Nanobody edits against a DUF1844 domain-containing protein

The binder covers a largely helical surface of a DUF1844 domain-containing protein from a Desulfobacteraceae bacterium. The site spans two helical stretches and an adjoining loop, with nonpolar side chains set among serines and charged residues. The binder is a 119-residue nanobody with three binding loops, CDR1, CDR2 and CDR3. Nothing was tested in the laboratory, and all structures and binding effects are model predictions.

Target sequence: MKKDTDGRENGAAKETARPPLPEVNFSSFIFSLSSTALFHLGEIADPQTGEKKQDLPLAKHSIDTLGMLREKTKGNLSREEEKFLESILTELRLRYVKLTK

Starting binder: QVKLQESGGGLVQPGESLTLSCAVSVRSGLPIILGWYRQAPGKQREMVASIVPFIGIAYLDSVKGRFTVSRDNTKNTVKLQMNSLKPEDTAIYYCNARQFTDSGLQDYWGQGTQVTVSS

Computed backbone of the complex, before any changes:
């Protein structure tokens, strides 16, 4: 039997009112990979340290993974998905090149 | 386009609490990075808290344990709970969003809300 009101720890609308689950879709997936790339490019602070640090080999790995996905999904993406992936790849590659020059 | 509007700033005494809120208006369902920044007089704008989907939440070291950022996707709001406020927390607080667009990774800013902690 659940706690009445799911407890105050769990009872807020945003915590226990069961907000809609995040949509499972291709754009969310490639965003997750882009977030990893941005993290290793030094664009996103580390949740553990609060600091931004670069790891260019790992950034390149994440970017290359997105590139591989573009090739494997060619002809099978919606217009919106294709534009989003292309925007991500273009932006991340540009940022990577600027940091390696 | 992303539009951001902050609220909840004010004047408080040291040790008191405030909750900042940011209404987030987006035209697309694409993922977005959200956060709070602050700028004290004569200082550069600094990240206070960030929420990055799939990476997590990061805080400025001086606010860890005192500030908590949260996002309510159903209400499209981002909140910053600020406890144990100190005079050095006095600043204009800005809501920030980052999103990939045709023009690259774009930053959007709200107008800012003043937080003043009396000394």

Numbering is sequential along each chain and follows no antibody scheme. Residues belong to the binder unless assigned to the target. Each design is made from the running best, initially the starting binder, and compared with it.

1. G56L+G104S replaces a CDR2 glycine that grazes target P47 and a CDR3 glycine that grazes target E91. Computed binding goes down sharply, and the edits are dropped. No reliable pose emerges. A side chain may crowd either loop or restrict its backbone, but the two effects cannot be separated.

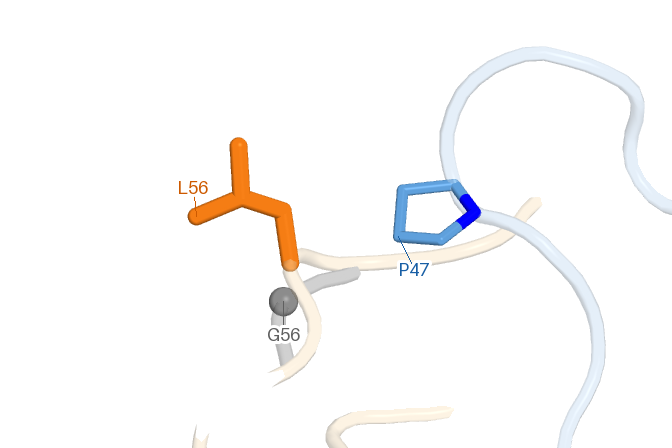
G56L near target P47, overlaid on the earlier pose, with the old side chain gray, the new one orange and target residues blue. Throughout, dashed lines are the polar contacts of just the one model drawn; some don't hold up in repeat predictions, and the text doesn't count them.

2. L30H+F54S+I55N alters CDR1 and CDR2. L30 rests on target F84, F54 on target S28, F31 and S32, and I55 on target S35, F39 and P47. The design scores far below the running best and is set aside. The model cannot place it confidently, probably because polar groups replace so much nonpolar packing at once.

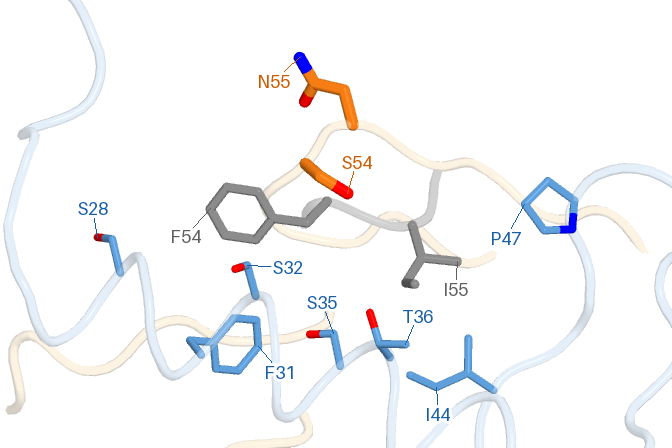
F54S and I55N overlaid on the earlier pose, near target F31, S32, S35 and P47.

3. G104N changes only the CDR3 glycine beside target E91. It is computed to be unfavorable and is not kept. The pose becomes uncertain, and the glycine's faint contact does not explain why asparagine fits poorly.

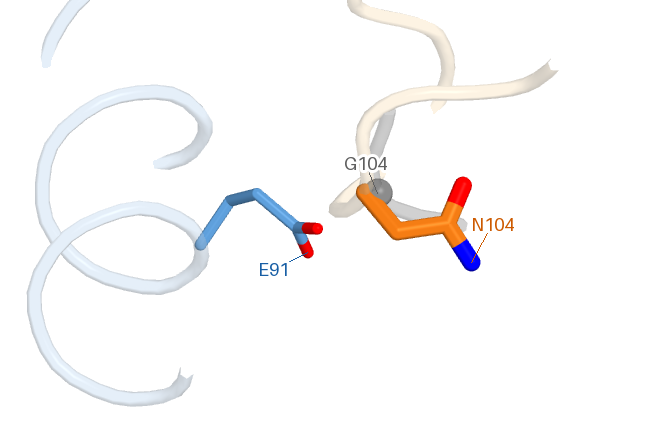
G104N beside target E91.

4. F54M+I55L exchanges the CDR2 residues lying on target S28, F31 and S32 and on target S35, F39 and P47, respectively. The pair comes out behind in the prediction and is discarded. M54 touches target P22 and S32, while L55 retains only target S35. Although A58 picks up target P47, both edited positions lose their aromatic partners, suggesting that shape matters here as well as nonpolar character.

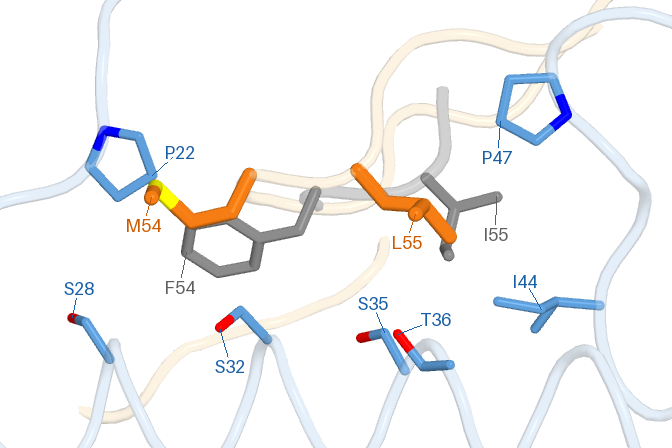
F54M and I55L near target P22, S32, S35 and P47.

5. P53M replaces a CDR2 proline that packs against target F31. Computed binding goes down, so the proline stays. No dependable pose is found. A long, flexible methionine may sit less well against the target's ring than a compact side chain.

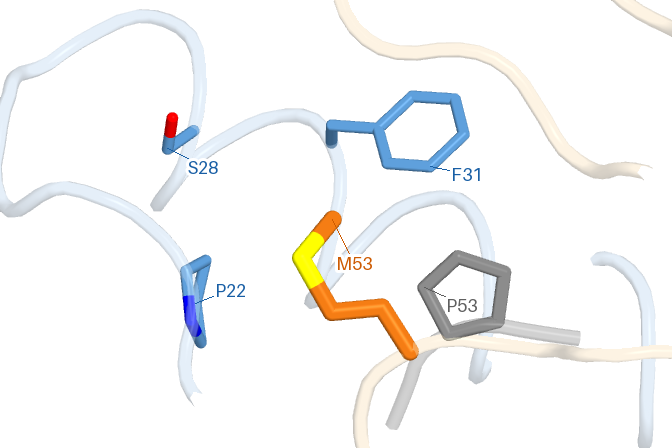
P53M near target P22, S28 and F31.

6. I33A shortens a CDR1 residue that also leans on target F31. It is computed to be strongly unfavorable and is dropped. The binder has no settled placement, plausibly because alanine leaves a gap in the nonpolar cluster around that ring.

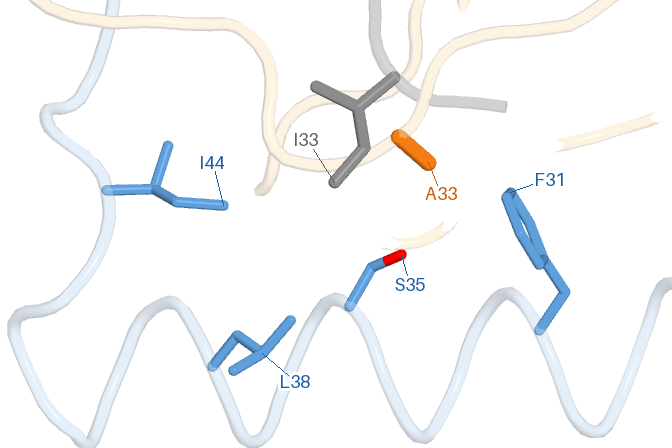
I33A near target F31, S35, L38 and I44.

7. A58Y+Y59G edits CDR2 where A58 meets target A45 and Y59 brushes target G50. The design scores well below the running best, which stands. Its pose is unresolved. Tyrosine may be too large against the target loop, or glycine may loosen the binder's strand.

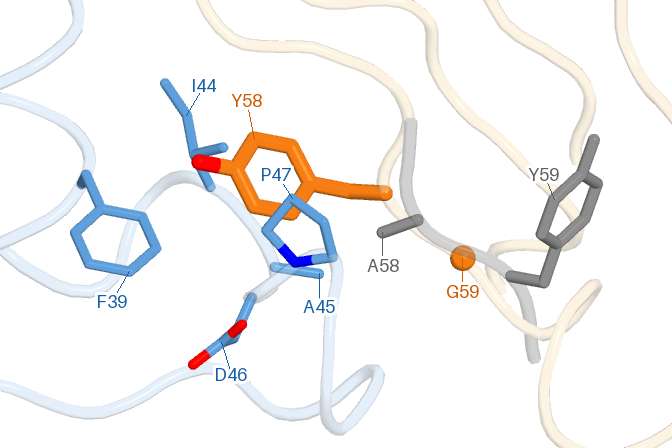
A58Y and Y59G overlaid on the earlier pose, beside target I44, A45, D46 and P47.

8. L30I swaps the CDR1 leucine on target F84 for its isomer. Computed binding is essentially unchanged, and the edit is not carried forward. I30 makes no consistent target contact, while I51 and I57 touch target P19 and P53 touches target P22. Either these gains compensate or the contact with target F84 is dispensable.

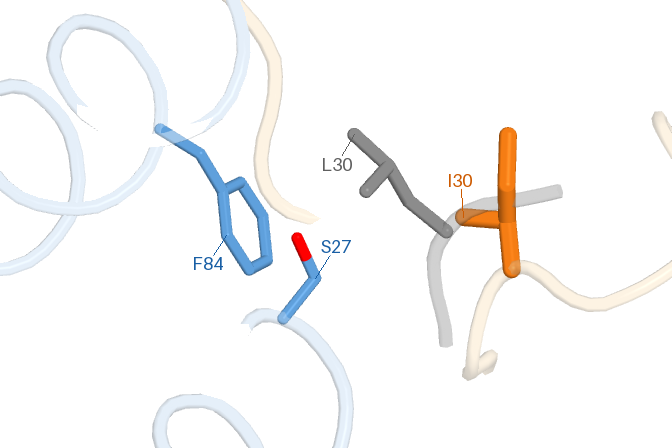
L30I near target S27 and F84.

9. I32M+G104R changes residues at the margins of the interface: I32 in CDR1 skims target F31, and G104 in CDR3 skims target E91. The pair comes out ahead in the prediction and becomes the running best. M32 remains marginal, and R104 only brushes target S87 and E91. P31 gains target S27 and F100 gains target S87, whose backbone hydrogen bond passes from T101 to S103. R98 loses its hydrogen bond to the backbone of target E43. Arginine may suit the acidic target E91, but no salt bridge appears and neither edit can be credited alone.

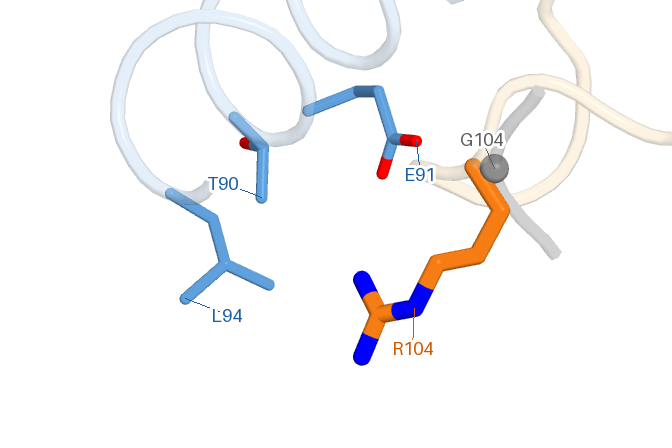
G104R near target T90, E91 and L94.

10. I57K puts a positive charge in CDR2 where isoleucine packs on target P19. It scores below the running best and is not retained. K57 merely grazes target P47, and A58 loses target A45. I33 gains target I44 and R98 regains its bond to the backbone of target E43, but these apparently do not offset the lost packing.

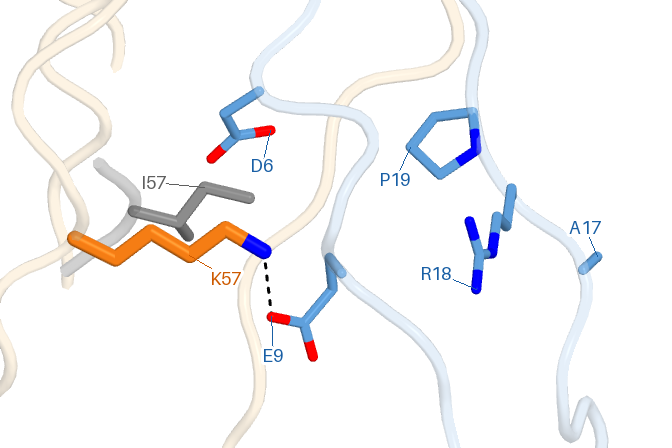
I57K near target E9, R18 and P19.

11. L30G removes the CDR1 side chain that now lies against target E80 and F84. Computed binding goes down steeply, and leucine is kept. No confident placement results. Since isoleucine was tolerated without steady contact, the likelier cause is a loss of bulk or rigidity that shapes the loop.

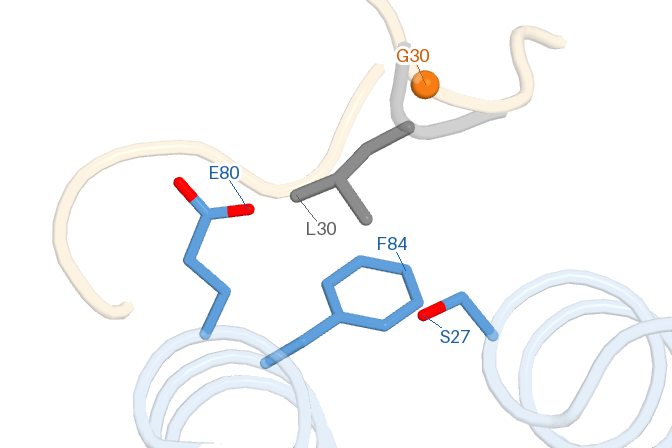
L30G near target S27, E80 and F84.

12. P31F+P53I+I55W enlarges residues in CDR1 and CDR2. P31 touches target S27, F31 and F84, P53 touches target F31, and I55 touches target S35, F39 and P47. The combination is computed to be favorable and is the new running best. The pose shifts. The binder's F31 adds target S28, and I53 stays on target F31. W55 adds target T36 and I44 and hydrogen-bonds to the backbone of target A45. Framework residue M47 gains target A45, V52 gains target F31, and I33 moves from target F31 to I44. L30 leaves target F84, and R98 escapes the like charge of target R95. The larger rings probably fill the surface better, though no edit is isolated.

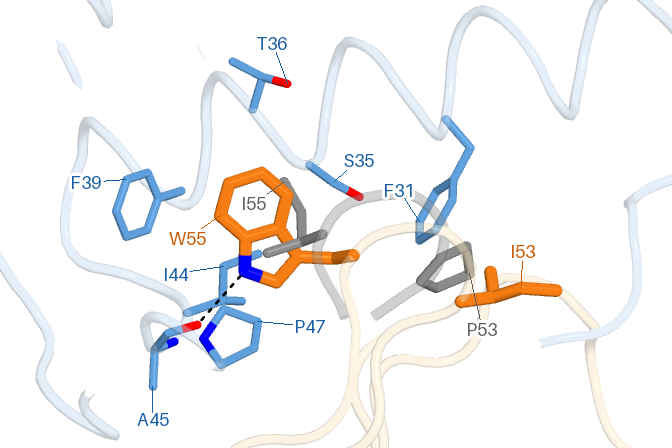
P53I and I55W near target F31, F39, I44, A45 and P47.

13. W55G+A58T+R98A alters the residues facing the target loop. W55 packs around target F39, I44 and P47 and bonds to target A45, which A58 also touches. R98 in CDR3 forms a salt bridge and a hydrogen bond with target E43, close to the like charge of target K52. The design comes out far behind in the prediction and is dropped. It has no reliable pose, consistent with losing both aromatic and charged anchors, whose separate shares are unknown.

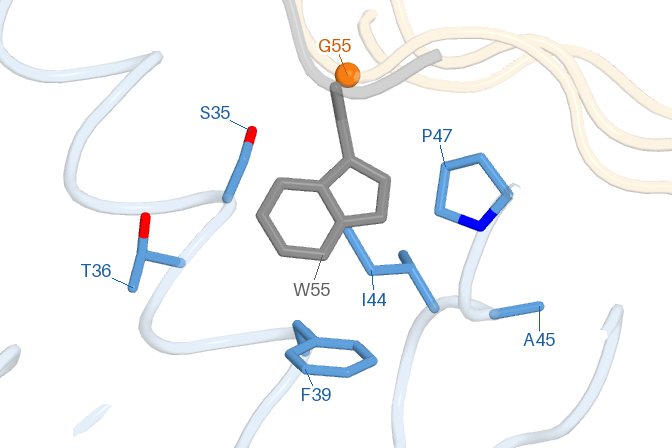
W55G overlaid on the earlier pose, near target F39, I44, A45 and P47.

14. Y59F removes the hydroxyl from a CDR2 residue in light contact with target T49 and G50. Computed binding goes down, and tyrosine stays. F59 only brushes target G50. The hydroxyl may suit this polar edge, but such faint contacts do little to explain the result.

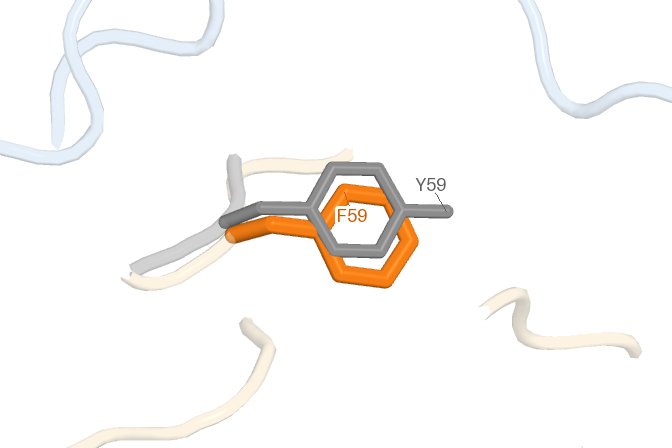
Y59F, with no target residue close enough to be drawn.

15. S103N changes a CDR3 residue that packs on target T90 and makes a backbone hydrogen bond with target S87. The design scores above the running best and replaces it. N103 keeps both contacts, while F100 gains target L92 and D102 gains a backbone hydrogen bond with target S87. The benefit therefore seems indirect, with asparagine helping to seat CDR3 against the helix.

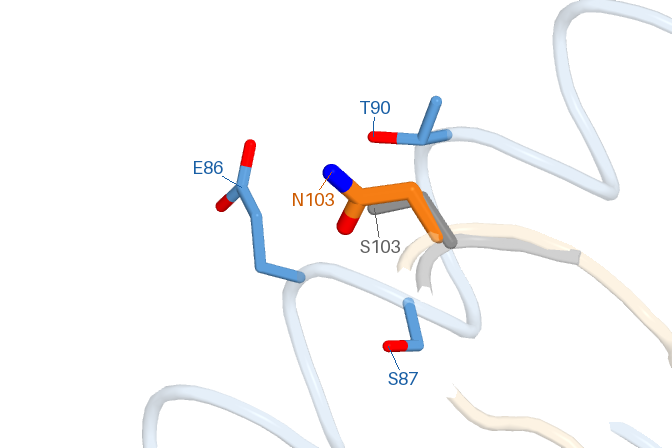
S103N near target E86, S87 and T90.

16. I57V+F100L trims I57 in CDR2, now only grazing target P47, and F100 in CDR3, which nestles among target S34, L38, F84, S87, I88, E91 and L92. The pair is computed to be highly unfavorable and is discarded. The pose is uncertain. Leucine probably underfills the space between the target helices, although a contribution from I57V cannot be excluded.

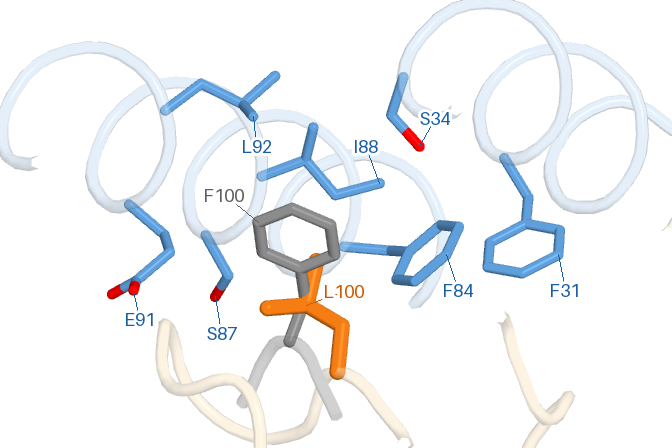
F100L overlooking target F31, S34, F84, I88 and L92.

17. F54I replaces the CDR2 ring that spans target P22, S28, F31 and S32. Computed binding goes down by a wide margin, so phenylalanine remains. I54 holds only target S32. Target A45 also loses its contact with M47 and its hydrogen bond with W55. This single edit suggests that the flat ring both covers its own patch and positions its neighbors.

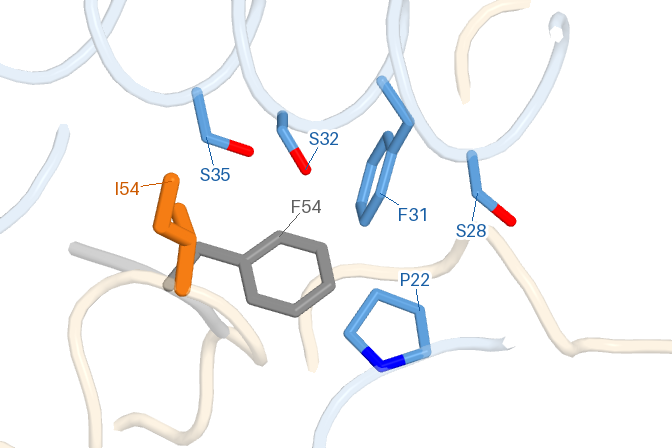
F54I near target P22, S28, F31 and S32.

18. I53Y+F54Q changes adjacent CDR2 residues that share target F31, with F54 also covering target P22, S28 and S32. The design scores far below the running best and is not kept. Y53 just reaches target P22. Q54 hydrogen-bonds to target S32, S35 and T36, while W55 loses its bond to target A45. The new polar bonds appear to be a poor exchange for packing on target F31.

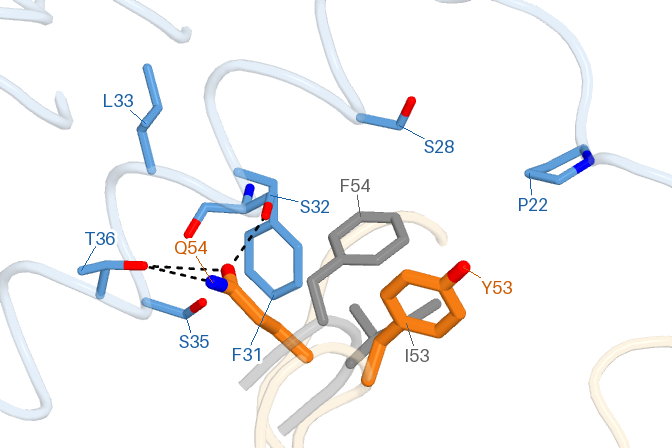
I53Y and F54Q near target F31, S32, S35 and T36.

19. D102F replaces a CDR3 aspartate that has a backbone hydrogen bond with target S87. It comes out well behind in the prediction and is dropped. The model finds no convincing pose. A bulky nonpolar ring may disturb the turn that lies against this polar part of the helix.

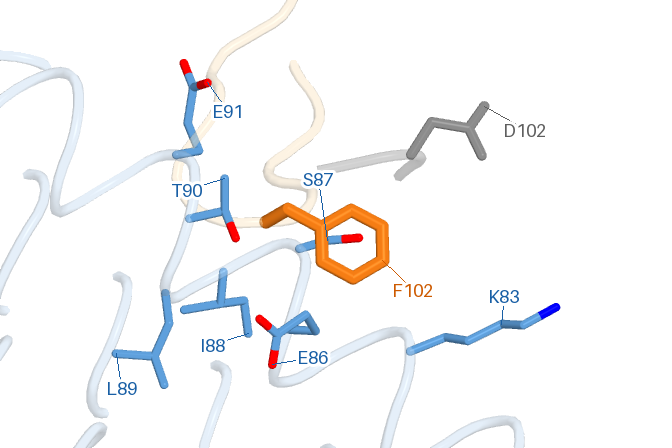
D102F overlaid on the earlier pose, near target K83, E86, S87 and T90.

The overall best is design 15, which carries P31F+I32M+P53I+I55W+S103N+G104R. It scores far above the starting binder, and its predicted interface is confident.

Final binder: QVKLQESGGGLVQPGESLTLSCAVSVRSGLFMILGWYRQAPGKQREMVASIVIFWGIAYLDSVKGRFTVSRDNTKNTVKLQMNSLKPEDTAIYYCNARQFTDNRLQDYWGQGTQVTVSS

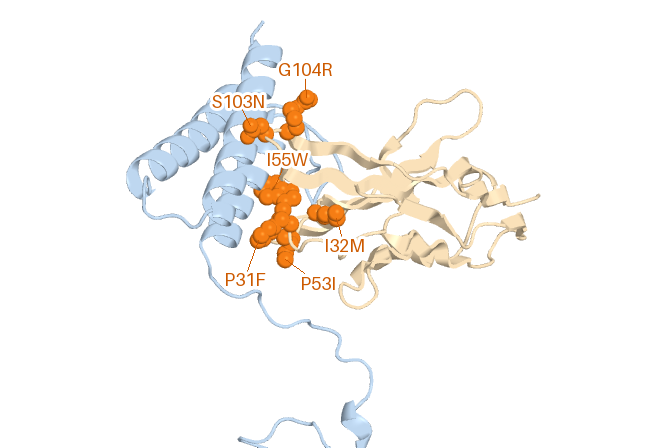
The final complex, with the target pale blue, the binder pale orange and side chains that differ from the start as orange spheres.

The predictions favor a nonpolar cluster around target F31, formed by the binder's F31, I33, V52, I53 and F54. Single edits support isoleucine over alanine at 33 and phenylalanine over isoleucine at 54. The best design also places W55 against target F39, I44 and P47 with a hydrogen bond to target A45, and F100 against target L38, F84, I88 and L92. The evidence for these aromatics comes from their contacts and from combined edits.

Around that core, the model favors keeping R98 paired with target E43, a small A58 against target A45, and polar D102 and N103 beside target S87. L105 on target L38, E91 and R95 and the hydrogen bond from K64 to target Q48 persist but were never edited. The changes to avoid, by these predictions, are shrinking the core side chains or making them polar, along with glycine at 30, methionine at 53, lysine at 57, phenylalanine at 59 or 102, and asparagine at 104.